Researcher: An exposed leucine sits on a loop just past a helix in our target, a bacterial DUF2383 domain-containing protein. The binder is a 74-residue minibinder.

Target: MKYEKIISDKLNELLIKNYDAEKGYINAMKEVDNANVKKFFKKRAEERSRFARQLRTEILTYGELPEDSGSIKGTLHRNWMTLKSTFSTNSEETILNEALRGEKASLEEYNELLSNNNFPSRLIEMLREQRNAIEAAINSVKIYEEVVS

Starting binder: DAELLRKVRQFLKLSPDERKILAEASYERAIANEGSPDGDSDRIIAIAYLALVLKGDAAFDNDPEKILRFARSQ

Structure prediction before any mutation:
Amino acid sequence: MKYEKIISDKLNELLIKNYDAEKGYINAMKEVDNANVKKFFKKRAEERSRFARQLRTEILTYGELPEDSGSIKGTLHRNWMTLKSTFSTNSEETILNEALRGEKASLEEYNELLSNNNFPSRLIEMLREQRNAIEAAINSVKIYEEVVS
Amino acid sequence: DAELLRKVRQFLKLSPDERKILAEASYERAIANEGSPDGDSDRIIAIAYLALVLKGDAAFDNDPEKILRFARSQ
Repeated sequence: MKYEKIISDKLNELLIKNYDAEKGYINAMKEVDNANVKKFFKKRAEERSRFARQLRTEILTYGELPEDSGSIKGTLHRNWMTLKSTFSTNSEETILNEALRGEKASLEEYNELLSNNNFPSRLIEMLREQRNAIEAAINSVKIYEEVVS
Repeated sequence: DAELLRKVRQFLKLSPDERKILAEASYERAIANEGSPDGDSDRIIAIAYLALVLKGDAAFDNDPEKILRFARSQ
């Protein structure tokens, strides 16, 4: 009970961040006109949705309840893409820079979680796969950012 | 009990596949904790989850208090 609850609480914190990322990418793809950037953001939203489902399943197997939806409570209203676009002549570059910041924050969260906890091997493998995908996404965002600037 | 009621409310939001996973895990926990004073809550919640999986939400008028009342009577 205590071990599974401790793990599940940490996974629920990560789950909320993945919901927020998914919503962020869905909003971001509505704000861009470039077809390739829009497709990229759609793929990112789908991947973050998949991460959320994997986290939910893990939490459930521990006999614990996953968070129901991405949290806006306790976090800013994250309409940051709209705010940034009001100050930019190239809203796509601003939106991509916000995506980069978000993905880097996620990478730090995954790395911290992986380095500071004694998780079962299966969970470590799952978290590493998600972390590696986030690292690849960071590289892709940097490429798109260079192209649109 | 506010905590048990909260758990039932959250369970009602789960998909059918997610319900099966949690009900199974909760059943196993209830078996492991049988006879302990803390095990009564685990047993009640496991029965509530199983009742929802087997009988459906409508059997209890989608009412978490009815579900818990049923579980406690078992």

Modeller: That is the target's Leu65, in a site running from Arg56 to Asp68. All structures and binding outcomes here are computed estimates, and none has been measured.

Researcher: Binder Gln10, in helix 1, rests against that leucine, while Lys55, in helix 3, has no lasting target contact. How does binding shift with Gln10 to Ala plus Lys55 to Tyr?

Modeller: Predicted binding shifts sharply downward, and no reliable pose emerges. Alanine may leave the target's Leu65 less covered, but either mutation could be responsible.

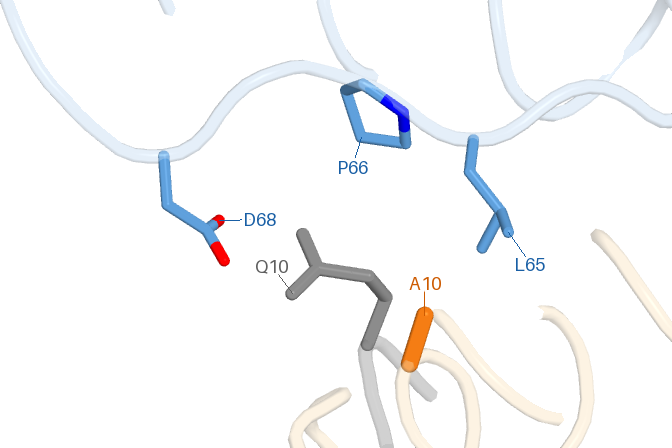
Gln10 to Ala near target Leu65, Pro66 and Asp68, with the old side chain gray, the new one orange and target residues blue. Only one of the repeated predictions is pictured each time, with dashes for its possible hydrogen bonds; some don't hold up in repeat predictions, and the text doesn't count them.

Researcher: Binder Leu22, in helix 2, nestles against target Leu60, Gly63, Glu64 and Leu65. Could Leu22 to Ala cost some grip?

Modeller: Yes, the modelled grip loosens greatly, and the placement becomes uncertain. A methyl group probably cannot fill the space between the target's two leucines.

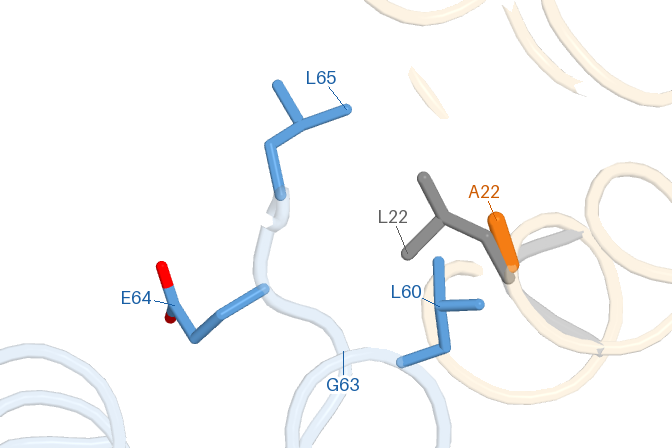
Leu22 to Ala, laid onto the earlier pose, with target Leu60, Gly63, Glu64 and Leu65.

Researcher: In helix 2, Ala25 grazes target Leu60, Thr61 and Gly63. Binder Arg29 lies against target Gly63, hydrogen-bonds to its backbone and salt-bridges to Glu64. Would Ala25 to Arg with Arg29 to Lys improve our hit?

Modeller: No, it is a large predicted setback, without a dependable pose. Arginine may be too bulky at position 25, though the pairing obscures the cause.

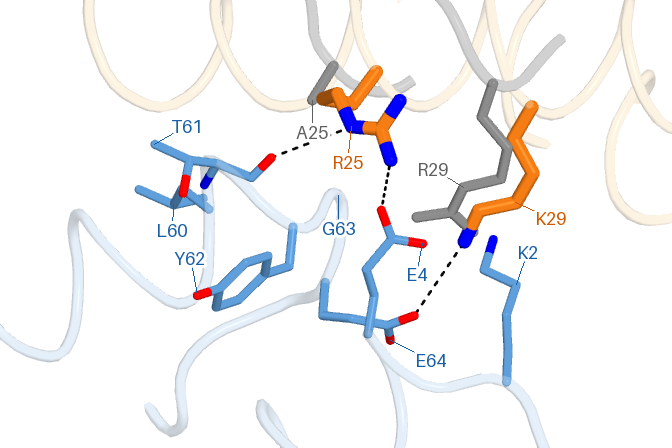
Ala25 to Arg and Arg29 to Lys near target Leu60, Thr61, Gly63 and Glu64.

Researcher: Binder Leu4, in helix 1, and Lys66, in helix 4, lie off the interface. Does Leu4 to Gln with Lys66 to Glu lose or gain affinity?

Modeller: It gains predicted affinity and becomes the current lead. Neither new residue engages the target, so contacts don't explain the gain.

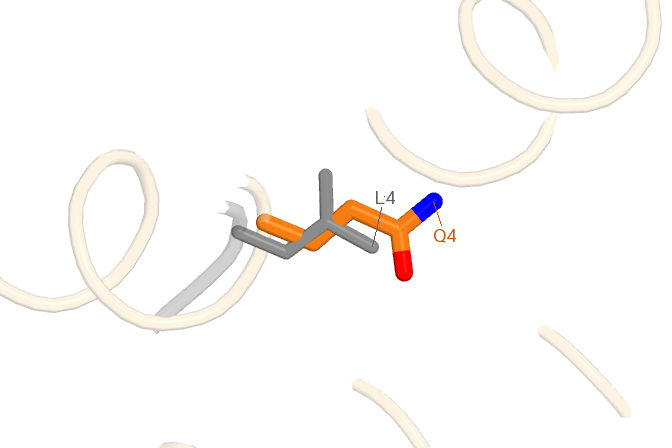
Leu4 to Gln, with no target residue close enough to draw.

Researcher: Ile67, in binder helix 4, also makes no stable contact. Does binding shift with Ile67 to Val?

Modeller: Computed binding hardly shifts, so Ile67 stays. Valine is also clear of the target, and losing one carbon seems tolerated.

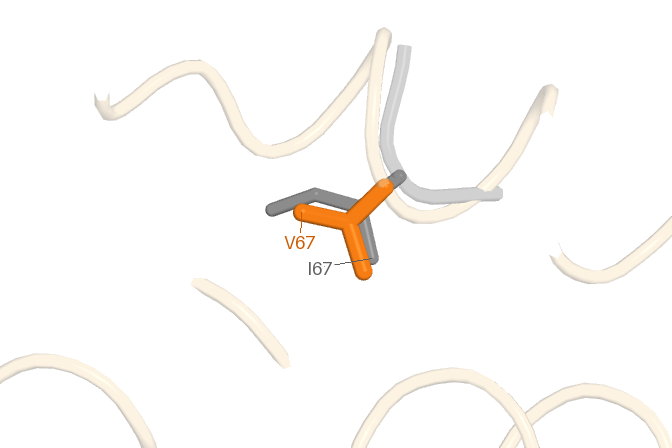
Ile67 to Val, with no target residue nearby.

Researcher: Could Arg29 to Lys alone cost grip, given the arginine's links to target Gly63 and Glu64?

Modeller: Yes, the predicted grip loosens. Lysine keeps the hydrogen bond and salt bridge but no longer packs against Gly63, and binder Leu14 loses its contact with target Pro66. Arginine's flat guanidinium group probably covers the glycine in a way lysine's tip cannot.

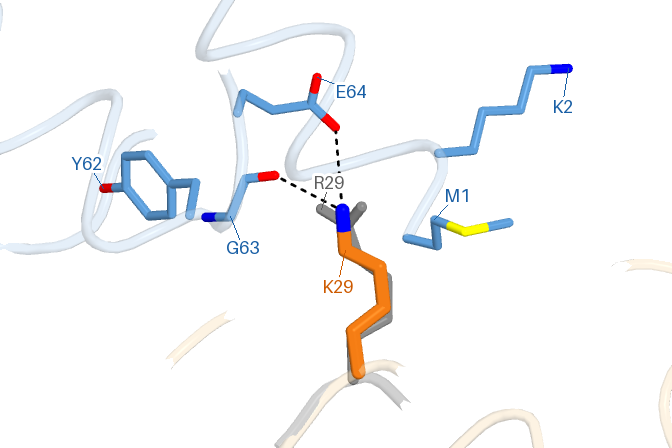
Arg29 to Lys beside target Tyr62, Gly63 and Glu64.

Researcher: Lys7, in binder helix 1, leans on target Leu65. Would Lys7 to Thr improve on the current lead?

Modeller: No, the prediction is a setback. Threonine only brushes Leu65, which suggests that lysine's long hydrocarbon stem supplies useful packing.

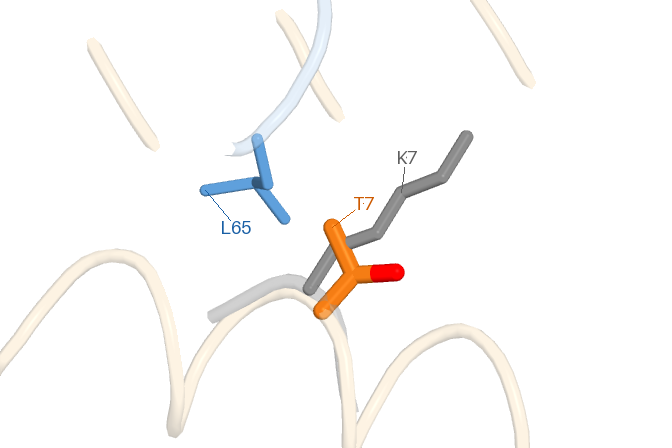
Lys7 to Thr beside target Leu65.

Researcher: Phe11, on the same helix, just skims target Leu65. Does Phe11 to Leu lose or gain affinity?

Modeller: It loses a great deal of predicted affinity. Leucine holds no lasting target contact, but so faint a touch hardly explains the drop. The ring may help organize the binder's own helices.

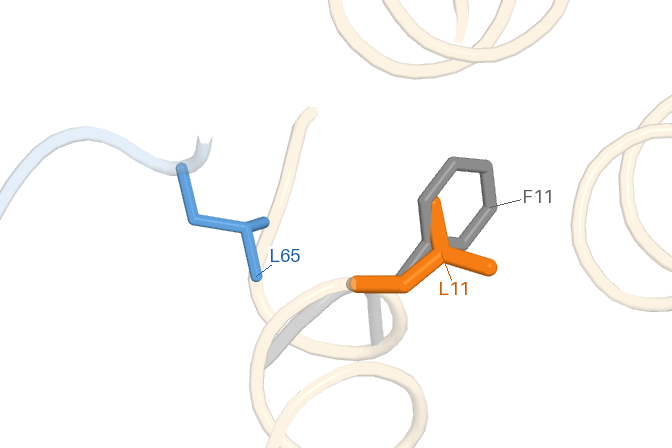
Phe11 to Leu near target Leu65.

Researcher: Binder Glu24, in helix 2, and Glu34, in a loop, don't engage the target. How does binding shift with Glu24 to Ile and Glu34 to Ala?

Modeller: It stays about level in the model, and neither is kept. Both replacements remain off the interface, so these charges appear dispensable as a pair.

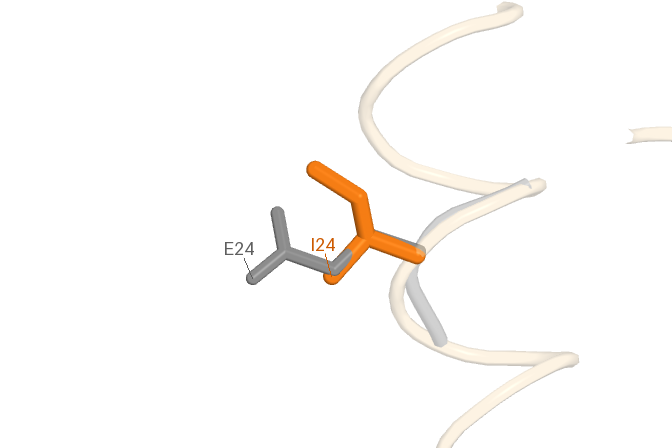
Glu24 to Ile, with no target residue within drawing range.

Researcher: Leu54, in binder helix 3, has no regular partner on the target. Could Leu54 to Glu cost grip?

Modeller: No, the modelled grip tightens, and this variant is now the current lead. Glutamate forms no steady contact either. A charged side chain may suit the binder's surface there, but that is inference.

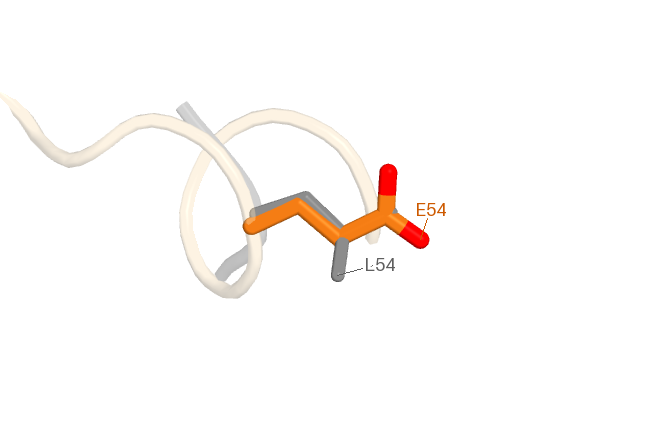
Leu54 to Glu, with no target residue close by.

Researcher: Binder Arg6, in helix 1, grazes target Leu65, and Leu22 sits against target Leu60 and Gly63 through Leu65. Would Arg6 to Ile with Leu22 to Phe be an improvement?

Modeller: No, a major setback is predicted. Ile6 loses the touch, while Phe22 keeps the same neighbours. Binder Leu14 now meets target Leu60 and Leu65, and binder Lys7 comes off Leu65. The larger ring may disturb the fit, though Ile6 could also contribute.

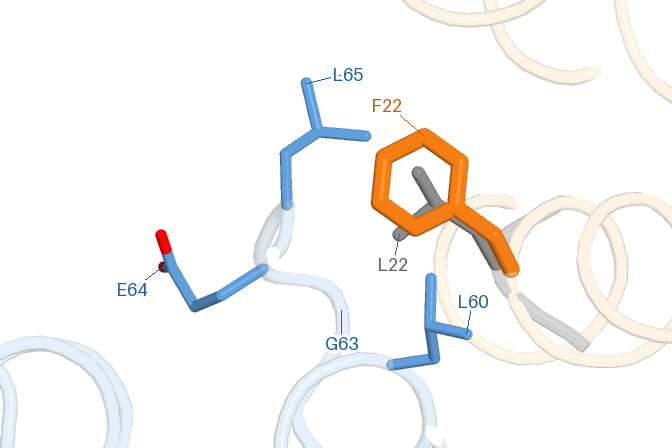
Leu22 to Phe among target Leu60, Gly63, Glu64 and Leu65.

Researcher: Binder Lys55 is away from the interface. Does Lys55 to Tyr by itself lose or gain affinity?

Modeller: It loses predicted affinity. Tyrosine doesn't engage the target, so contacts offer no explanation. It may therefore have contributed to the earlier loss alongside Gln10 to Ala.

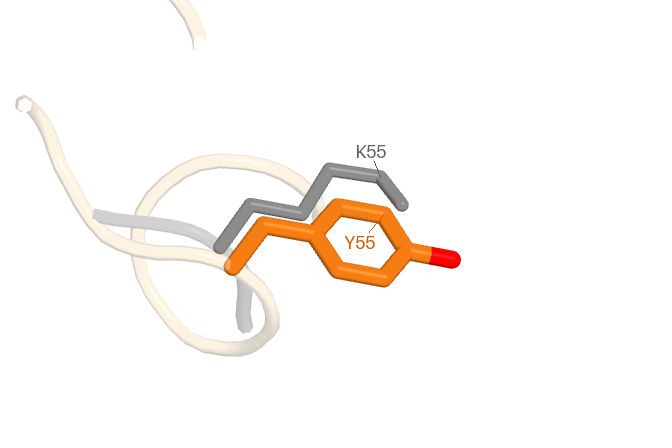
Lys55 to Tyr, with no target residue near enough to show.

Researcher: Tyr27, in binder helix 2, makes no persistent target contact. Which way does binding shift with Tyr27 to Lys?

Modeller: Computed binding shifts upward, making this the current lead. Lysine adds no target contact, so any benefit is presumably indirect, perhaps through the binder's fold or surface charge.

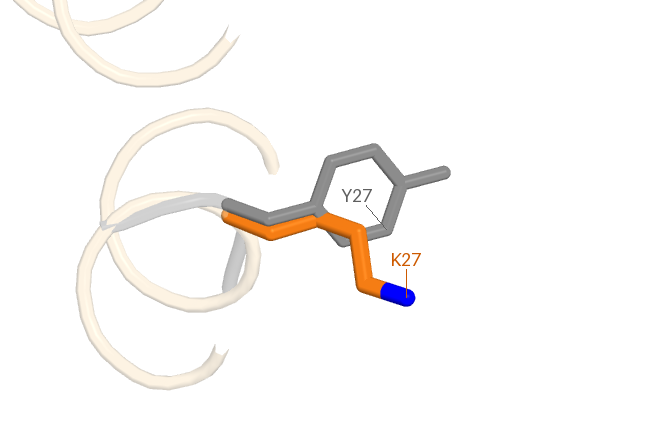
Tyr27 to Lys, with no target residue in range.

Researcher: Binder Phe11 lightly touches target Leu65, and Ser26, in helix 2, lightly touches target Gly63. Could Phe11 to Thr with Ser26 to Phe cost grip?

Modeller: Yes, the expected grip loosens. Thr11 still skims Leu65. Phe26 settles onto Gly63, while binder Arg29 loses both its packing and its hydrogen bond there. The new ring plausibly displaces the arginine, but removing Phe11 may matter too.

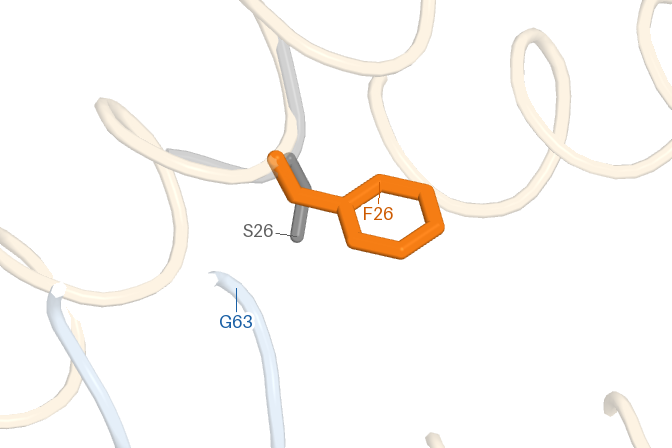
Ser26 to Phe beside target Gly63.

Researcher: Binder Gln10 rests on target Leu65, and Phe70, in helix 4, is outside the interface. Would Gln10 to Glu with Phe70 to Trp improve our hit?

Modeller: No, it is a lateral change in the prediction, and neither is carried forward. Glu10 still packs against Leu65, probably because it matches glutamine's shape, and Trp70 stays clear of the target.

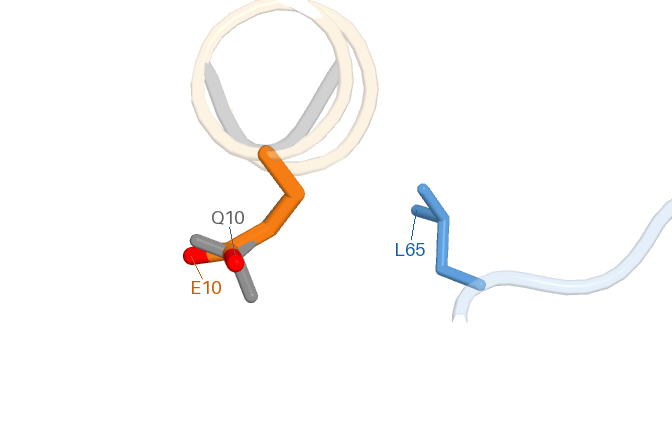
Gln10 to Glu beside target Leu65.

Researcher: Glu18, in binder helix 2, forms a salt bridge with target Arg56 and lies against Leu60. Does Glu18 to Asn lose or gain affinity?

Modeller: Predicted affinity falls steeply, with no trustworthy pose. Asparagine is shorter and neutral, so it likely gives up both the charge pairing and some packing.

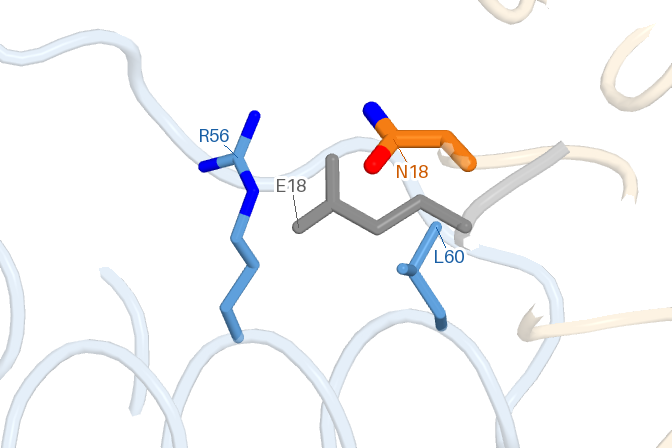
Glu18 to Asn near target Arg56 and Leu60.

Researcher: On that helix, Ile21 sits against target Leu60 and Thr61, and Ala25 now rests on Thr61. How does binding shift with Ile21 to Val and Ala25 to Val?

Modeller: It shifts downward in the model. Val21 keeps Leu60 but loses Thr61, Val25 meets Thr61 and Gly63, and binder Leu22 slips off target Glu64. Shrinking one side chain while enlarging the other may unseat the helix, though their effects aren't separable.

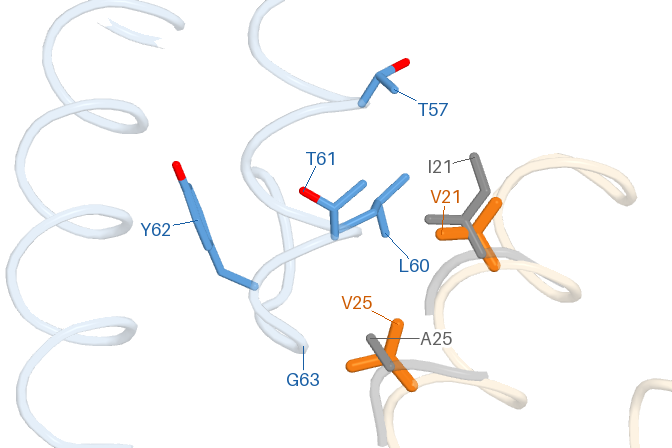
Ile21 to Val and Ala25 to Val near target Thr57, Leu60, Thr61 and Gly63.

Researcher: Which design comes out best overall?

Modeller: The one carrying Leu4 to Gln, Tyr27 to Lys, Leu54 to Glu and Lys66 to Glu. Its predicted binding is far better than the start's, with a confidently modelled interface, although none of those residues steadily touches the target.

Final binder: DAEQLRKVRQFLKLSPDERKILAEASKERAIANEGSPDGDSDRIIAIAYLALVEKGDAAFDNDPEEILRFARSQ

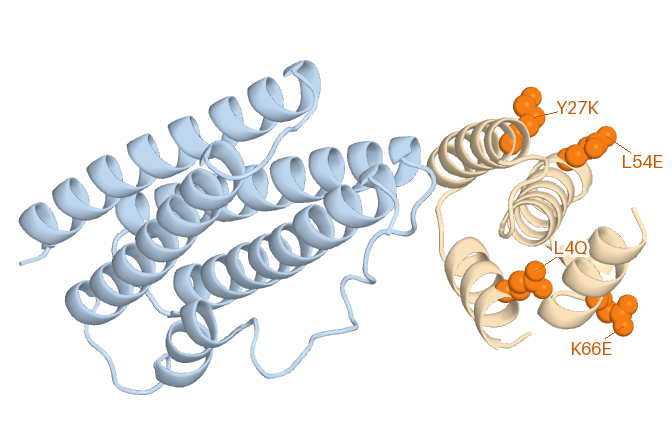
The final complex, with the target pale blue, the binder pale orange and side chains that differ from the start as orange spheres.

Researcher: So what does this target want from a binder?

Modeller: The predictions favor a closely fitted helix 2. That means leucine at 22 between target Leu60 and Leu65, glutamate at 18 for target Arg56, and arginine at 29 to cover target Gly63, bond to the neighbouring backbone and pair with Glu64. Less certainly, they favor isoleucine at 21 and small residues at 25 and 26.

In helix 1, they favor a long side chain at 7 and glutamine or glutamate at 10 against target Leu65, with Phe11 retained. Binder Lys13 pairs with target Asp68 and binder Leu14 rests on target Pro66, though no variant tests either.

Away from the interface, they favor polar or charged residues at 27, 54 and 55, and the Gln4 and Glu66 pair. They disfavor shortening the side chains that carry the interface and, more tentatively, adding bulk around target Gly63.